Designing a minibinder against a Pseudomonas TAL effector repeat-containing protein

The target is a TAL effector repeat-containing protein from Pseudomonas, possibly one domain of it: MLKVAAHDGGAQALQALLDKGPALRNAGFSLDNLVKVAANIGGAQALQALLDKGPALRQAGFGPDNLVRIAGNNGGKKTLETLLQIHSQLTRGGVSHDEILTLATKQRGASGALQSKLNELTAAGR

The starting binder is: SVREAMRQALEPFERWADENGVSPDSRAILRTLFKQLYRQDRRARDKGASPEELLELIERFVRAFQ

This is the structural model for those sequences.
Amino acid sequence: MLKVAAHDGGAQALQALLDKGPALRNAGFSLDNLVKVAANIGGAQALQALLDKGPALRQAGFGPDNLVRIAGNNGGKKTLETLLQIHSQLTRGGVSHDEILTLATKQRGASGALQSKLNELTAAGR
Amino acid sequence: SVREAMRQALEPFERWADENGVSPDSRAILRTLFKQLYRQDRRARDKGASPEELLELIERFVRAFQ
């Protein structure tokens, strides 16, 4: 892949689709969904996070369509990472799967919203 | 011309998209990404990718998503 410093965004997205797309297709993500993730700012990083963290998140009950919604929002990589790190603690604290998903799919600030919910539970002794 | 070179390079992508029923939205996004790469490379004349490099990338993409 040719590297062009100030203008690598499109090249990075295309390279990520080339490198990771087939594995993500095999993992159940549609081409249309992967293209939408790739087109956003940070899309290449979000595609990598889907590849790295998707299996564990799928085991936690987060389906591919929901993972794509999370990955395609601003900060999608960070939100996927935060979700993986804290979803068990949220569940043990009594936060429903639907509420976790609502927080995780916020278009802005999803990672912070997840962490704030955990902080609330911790402060309440839960 | 530059426009004709880009059109020729994109032809395998457009054919693949037709054959595989790629959604209009996804086709438009991918086309834009390929065009952005080509146009960005022409802005820095001595650092730009050639039309042949664009075609090779498109062919690798089509092959990967057969």

Every structure and binding effect here is a computer prediction, not a measurement.

1. Phe61, in the binder's third helix, rests against target Leu17. What does Phe61 to Ile do to predicted affinity? It lowers it sharply, and the variant has no dependable placement on the target. Ile is also hydrophobic, but its shorter, branched side chain probably cannot fill the ring's space. The starting design remains the running best.

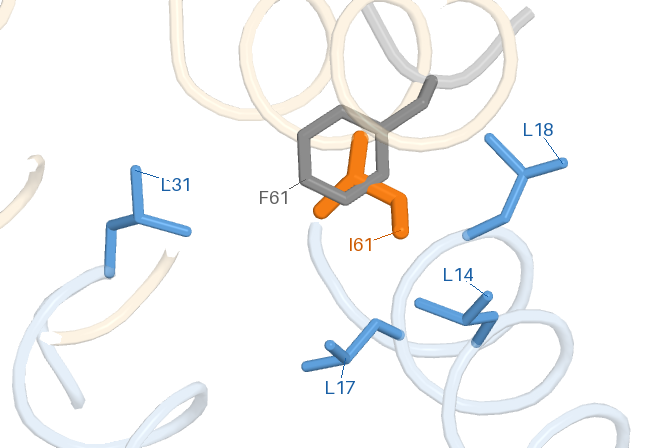
Phe61 to Ile near target Leu14, Leu17, Leu18 and Leu31, with the old side chain gray, the new one orange and target residues blue. These views use one predicted model apiece and draw its polar contacts as dashes; the text follows the consensus of the predictions, so the two can differ.

2. Gly48 sits in a binder loop and makes no lasting contact with the target. Will the target be bound less tightly after Gly48 to Asn? No, about equally tightly, by prediction. Asn stays clear of the target too, which likely explains the indifference, although binder Phe61 picks up target Leu14 and Leu18. The mutation is not kept.

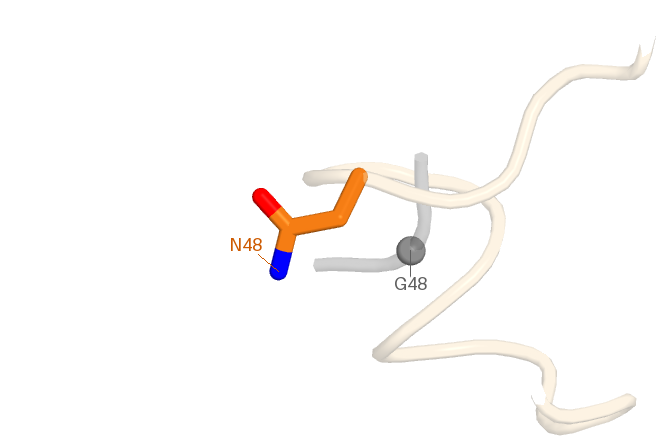
Gly48 to Asn, superposed, with no target residue near enough to draw.

3. Ile29, in the binder's second helix, lies against target Val35 and Ala39, while Ala64, in the third, grazes target Leu18 and Pro22. Suppose Ile29 to Trp and Ala64 to Leu were both present. Would this be a poorer binder? Yes, a far poorer one in the prediction, with no trustworthy docking. Trp may be too bulky for its spot, but this variant cannot separate the mutations.

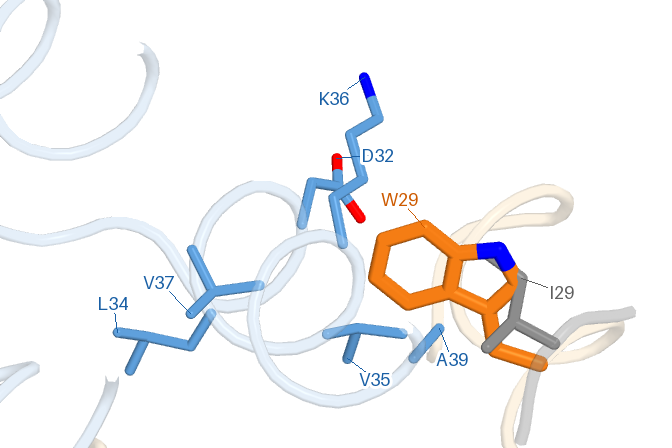
Ile29 to Trp, superposed, near target Asp32, Val35, Lys36 and Ala39.

4. Leu33, in the binder's second helix, leans on target Leu14. How is predicted binding affected by Leu33 to Arg? Negatively. Arg still meets Leu14, adds target Gly10 and forms a hydrogen bond to the backbone of target Ala39. Those additions presumably fail to repay the cost of bringing a charge onto a nonpolar patch.

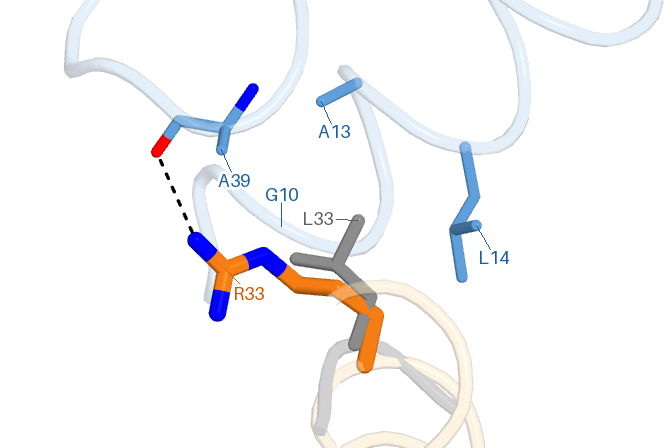
Leu33 to Arg among target Gly10, Ala13, Leu14 and Ala39.

5. Ser23, in a binder loop, forms a hydrogen bond to target Asp32, and Leu33 still covers target Leu14. Is Ser23 to Asp with Leu33 to Glu a gain or a loss for binding? Seemingly a large loss, and the computed arrangement is unreliable. Either mutation could be responsible: Asp would face another negative charge, and Glu would put one against a leucine.

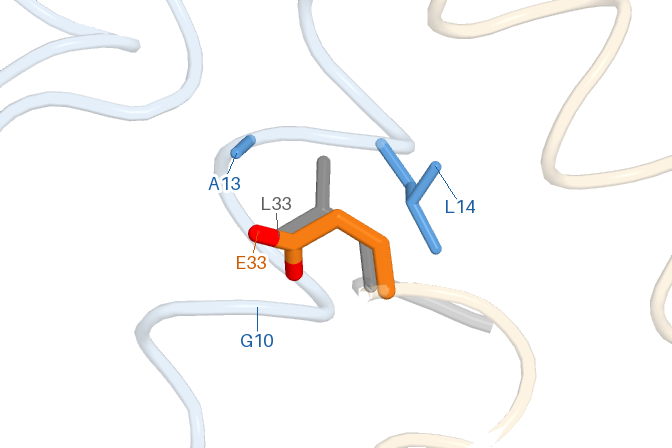
Leu33 to Glu, superposed, beside target Gly10, Ala13 and Leu14.

6. Binder Phe61 touches target Leu17, and Phe65, on the same helix, nestles among target Leu17, Gly21, Arg25 and Leu31. Tell me what Phe61 to Gln with Phe65 to Leu does to predicted affinity. It lowers it greatly, leaving no credible bound position. Losing both rings likely strips away much of this helix's hydrophobic surface, though the share of each is unknown.

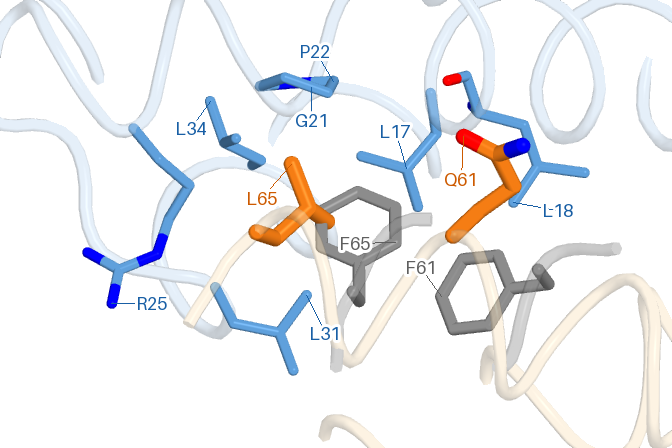
Phe61 to Gln and Phe65 to Leu near target Leu17, Leu18, Gly21, Arg25 and Leu31.

7. In the binder's second helix, Ser26 forms a hydrogen bond to target Asp32 and touches target Val35, while Gln40 just brushes target His7. Will the target be bound less tightly after Ser26 to Lys and Gln40 to Ser? Yes, much less tightly, the prediction says, and where the binder sits becomes uncertain. Lys might seem a natural partner for Asp32, but it may be too long for a serine's place. The shortening at position 40 could also contribute.

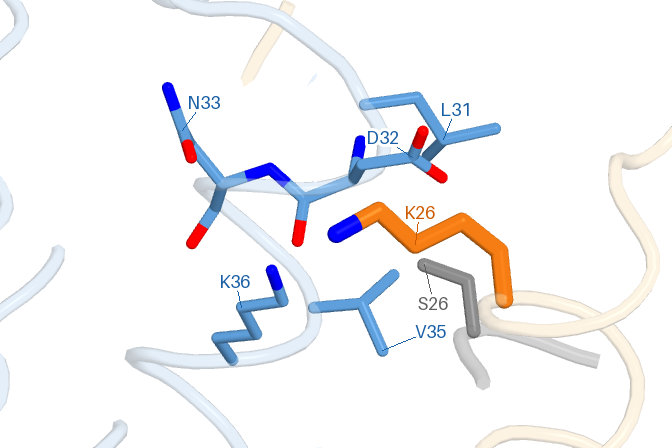
Ser26 to Lys, superposed, near target Asp32, Val35 and Lys36.

8. Return to binder Phe65, lodged among target Leu17, Gly21, Arg25 and Leu31. Suppose Phe65 to Val were the only mutation. Would this be a poorer binder? Yes, it is predicted to be far poorer, with no convincing fit. A glycine in a target helix leaves room for a large partner, and Val probably cannot reach into that room as Phe does.

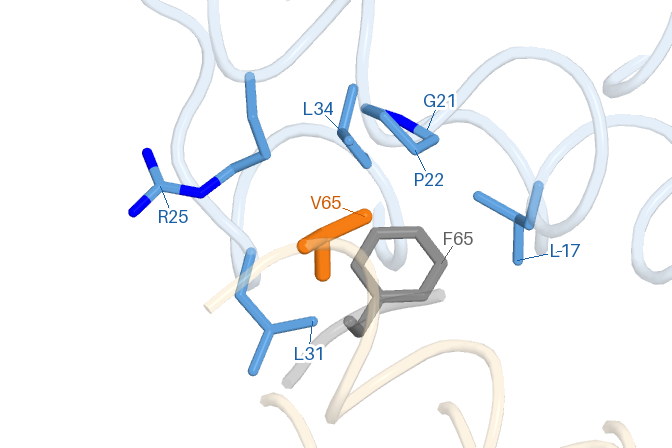
Phe65 to Val facing target Leu17, Gly21, Arg25 and Leu31.

9. The binder's neighbors Leu33 and Phe34 both press on target Leu14. How is predicted binding affected by Leu33 to Phe with Phe34 to Tyr? Very negatively, and no reliable complex emerges. A rigid ring at 33 may crowd the site, or the Tyr hydroxyl may be buried without a partner. The starting design is still the running best.

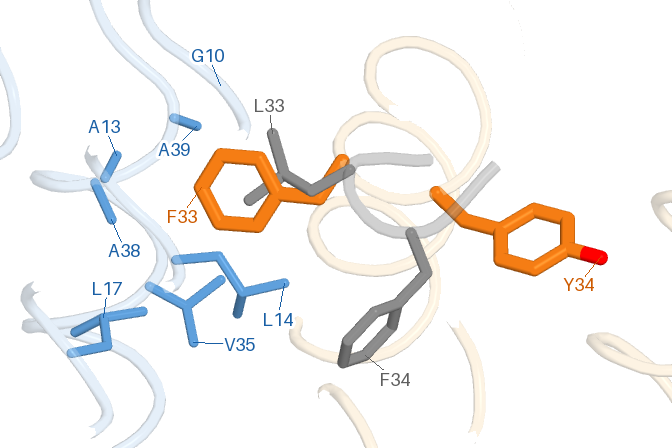
Leu33 to Phe and Phe34 to Tyr near target Leu14, Leu17, Val35 and Ala38.

10. Binder Gln40 makes only glancing contact with target His7. In your view, is Gln40 to Arg a gain or a loss for binding? Seemingly a large gain, according to the computation. Arg lies against target Ala11. Elsewhere, the backbone of binder Ser23 forms a hydrogen bond to target Asp32, binder Gln36 meets target Gly10, and binder Phe61 trades target Leu17 for Leu14. The long Arg stem may cover Ala11 while its charge stays in water, helping the whole helix settle. This variant becomes the running best.

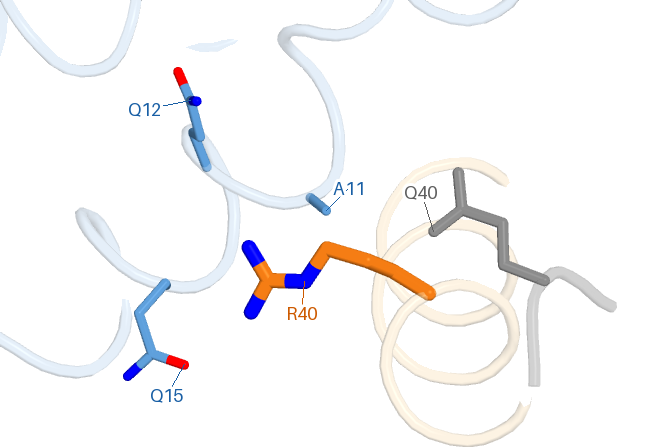
Gln40 to Arg, superposed, near target Ala11, Gln12 and Gln15.

11. Binder Ile29 now touches target Leu2, Val35 and Ala39, and Ala64 still skims target Leu18 and Pro22. What do Ile29 to Val and Ala64 to Asp do to predicted affinity? They lower it steeply. Val keeps Val35 and Ala39 but loses Leu2, and Asp sits as loosely as Ala did. The backbone bond from binder Ser23 disappears, as does the contact of binder Leu57 with target Leu14. Thinner packing at 29 and a charge beside nonpolar residues at 64 are both plausible causes.

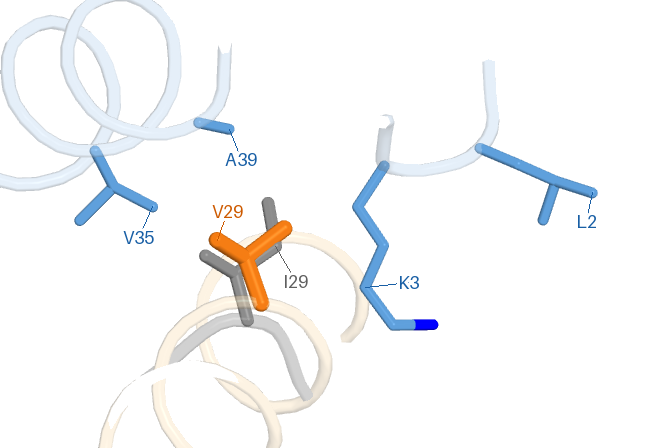
Ile29 to Val near target Leu2, Lys3, Val35 and Ala39.

12. Binder Ser26 holds target Asp32 by a hydrogen bond and sits against target Val35. Will the target be bound less tightly after Ser26 to Ile? Yes, less tightly in the model. Ile touches target Asp32, Val35 and Lys36 but has no hydroxyl to offer. Binder Ser23 loses its bonds to Asp32 as well, and binder Gln36 leaves target Gly10. Covering a carboxylate while removing its partners is the likely cost.

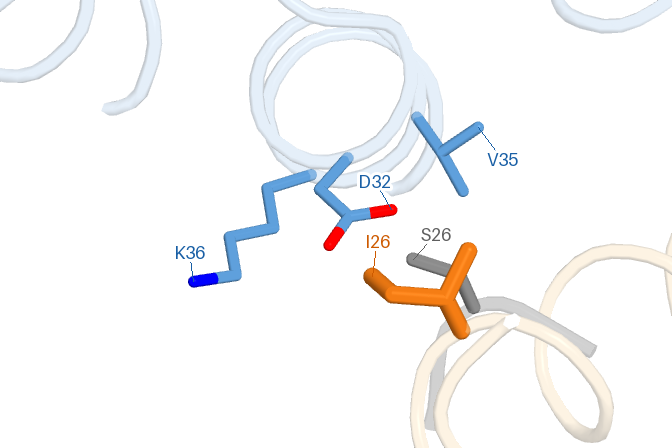
Ser26 to Ile beside target Asp32, Val35 and Lys36.

13. The binder's own Gly21, in a loop, is at the fringe of target Asp32, and its Gln36, in the second helix, rests on target Gly10. Suppose Gly21 to Gln and Gln36 to Glu were present. Would this be a poorer binder? Yes, a much poorer one is expected, and its position on the target is doubtful. The loop may need glycine's flexibility, or a negative charge may sit badly by the target's backbone.

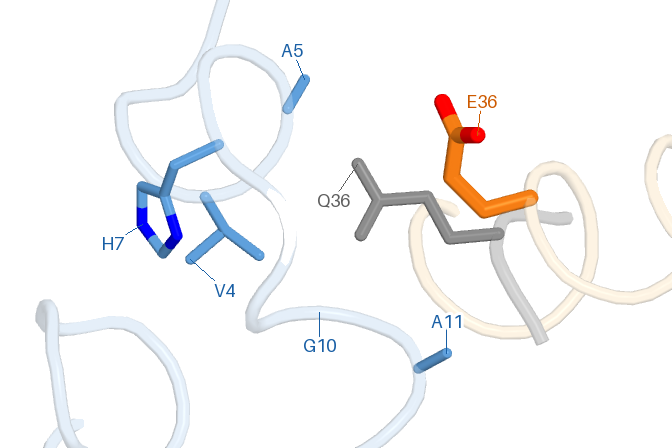
Gln36 to Glu, superposed, near target Ala5, His7, Gly10 and Ala11.

14. Binder Gln36 contacts target Gly10, and binder Phe61 now spans target Leu14 and Leu18. How is predicted binding affected by Gln36 to Leu with Phe61 to Met? Very negatively. Leu only skims target Ala5 and Ala6, and Met keeps Leu18 alone. Binder Leu57 also leaves Leu14, and the Ser23 backbone bond goes. New contacts at the edges, including a salt bridge from binder Arg60 to target Asp19, apparently cannot make up for a looser center, whichever mutation causes it.

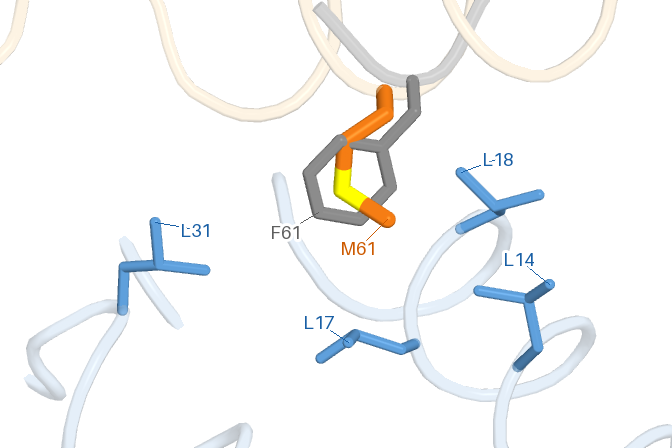
Phe61 to Met near target Leu14, Leu17, Leu18 and Leu31.

15. Leu37, in the binder's second helix, bridges target Ala11 and Leu14. Would you call Leu37 to Val a gain or a loss for binding? Seemingly a loss, as computed. Val reaches only Ala11. Binder Leu33 picks up target Ala13, but binder Gln36 and Arg40 lose hold of target Gly10 and Ala11, and the Ser23 backbone bond is gone. Leucine's extra length probably helps keep this helix seated.

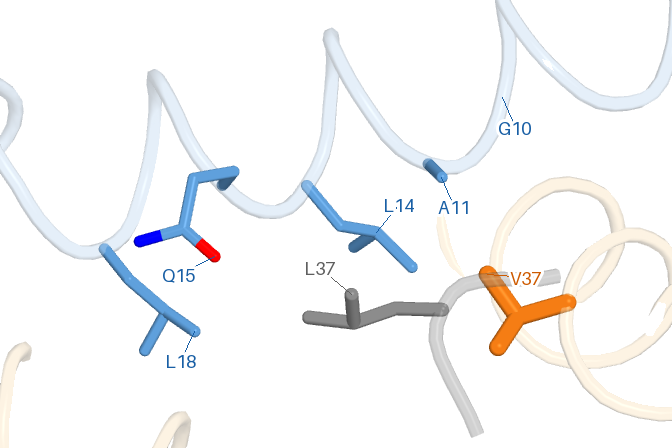
Leu37 to Val near target Gly10, Ala11 and Leu14.

16. Binder Leu33 now lies among target Val4, Gly10 and Leu14. Tell me what Leu33 to Met does to predicted affinity. It leaves it essentially unchanged. Met gives up Val4 and adds target Ala13, Ala38 and Ala39, while binder Gln36 forms hydrogen bonds to the backbone of target Ala5 and Gly10. A flexible, uncharged chain seems to suit this spot as well as Leu does, but the added contacts bring no clear benefit. The running best keeps Leu.

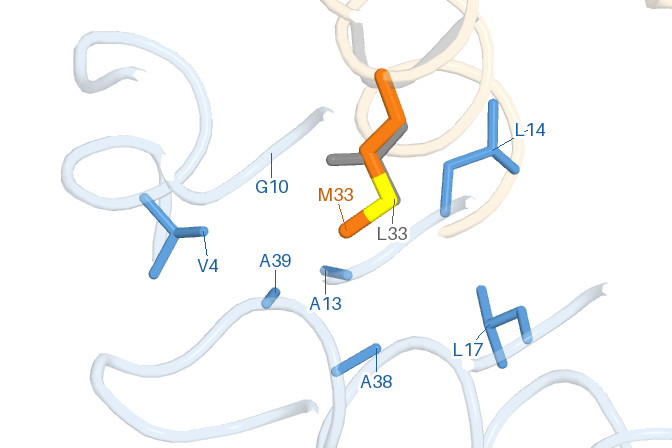
Leu33 to Met among target Gly10, Ala13, Leu14, Ala38 and Ala39.

17. In the binder's third helix, Leu57 touches target Leu14, and Ala64 scarcely reaches target Leu18 and Pro22. Will the target be bound less tightly after Leu57 to Ile and Ala64 to Leu? No, more tightly, by prediction. Ile57 merely brushes Leu14, while Leu64 settles against Leu18 and Pro22. Filling that nonpolar gap is an attractive explanation, but neither mutation is tested alone, and Leu64 also appears in the much poorer variant with Trp29. Both mutations join Arg40 in the running best.

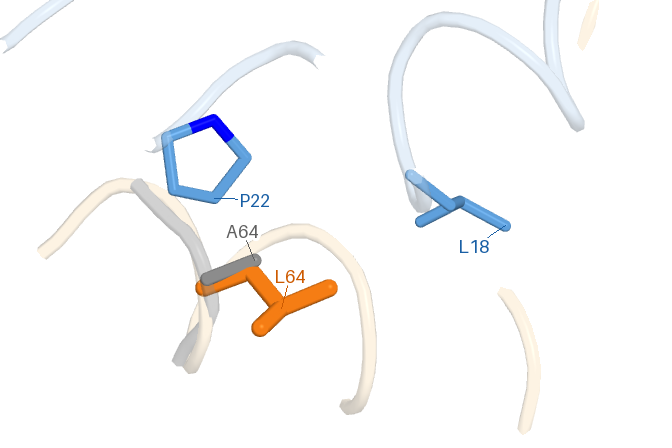
Ala64 to Leu beside target Leu18 and Pro22.

18. Binder Ser26 still bonds to target Asp32 and touches Val35. Binder Gln36 now forms a hydrogen bond to the backbone of target Ala5 while resting on Gly10. Suppose Ser26 to Ile and Gln36 to Ala were present. Would this be a poorer binder? Yes, a poorer one in the model. Ile meets target Asp32, Val35 and Lys36, and Ala retains Gly10, but both positions lose their hydrogen bonds, which may account for the decline.

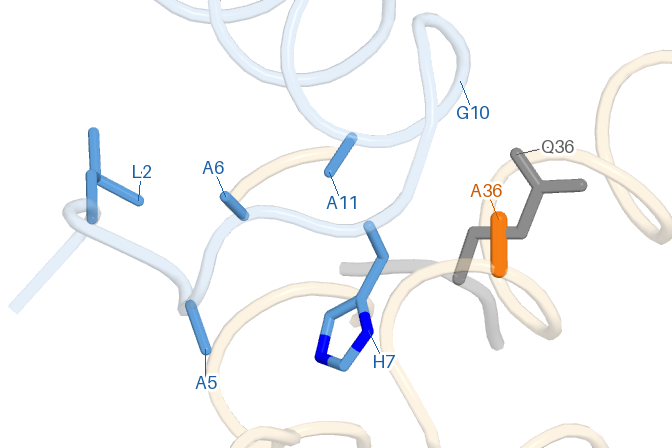
Gln36 to Ala near target Ala5, Ala6, Gly10 and Ala11.

19. Take the same running best, with binder Ser26 bonded to target Asp32 and touching Val35. How is predicted binding affected by Ser26 to Ile alone? Negatively. Ile makes the same contacts as before, while binder Leu33 loses target Leu14 and binder Gln36 loses target Gly10. This mutation is enough to cause a decline, so the previous result need not be due to Ala36. Asp32 appears to need its small polar partner.

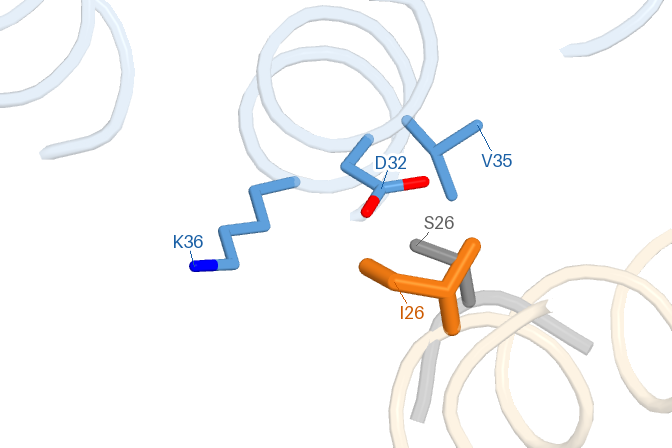
Ser26 to Ile with target Asp32, Val35 and Lys36.

The best design overall is variant 17, which carries Gln40 to Arg, Leu57 to Ile and Ala64 to Leu. It is predicted to bind far better than the start, with a confidently modelled interface. Its sequence is: SVREAMRQALEPFERWADENGVSPDSRAILRTLFKQLYRRDRRARDKGASPEELLEIIERFVRLFQ

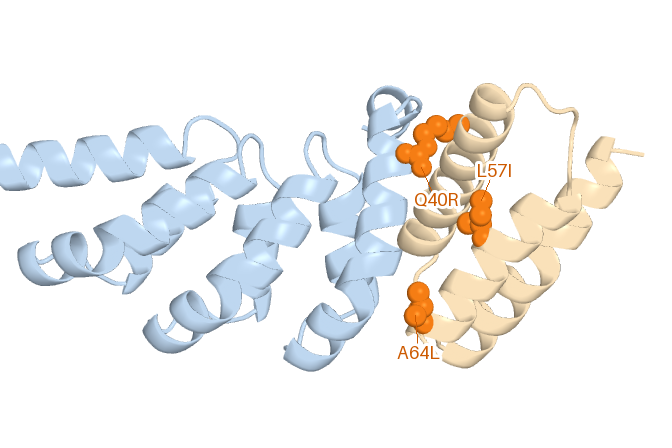
The final complex, with the target pale blue, the binder pale orange and side chains that differ from the start as orange spheres.

So what does this target want from a binder? The predictions favor a closely fitted hydrophobic center. Binder Leu33, Phe34, Leu37 and Phe61 gather around target Leu14, and Phe65 fills the space by target Leu17, Gly21, Arg25 and Leu31. Binder Trp16 also touches Leu31, while Ile29 and Leu30 cover target Val35. Positions 61 and 65 appear to need large rings, 37 the reach of Leu, and 33 an uncharged chain such as Leu or Met.

Toward the edges, the predictions favor small hydrogen-bonding residues, Ser23 and Ser26, facing target Asp32, and a long Arg40 over target Ala11. They also favor Leu64 against target Leu18 and Pro22, at least together with Ile57. Binder Gln36 bonds to the backbone of target Ala5 and Arg60 pairs with target Asp19, though neither is tested alone. The predictions argue against shrinking the central side chains, placing charge on the nonpolar patch, or trading a hydrogen bond to Asp32 for extra bulk.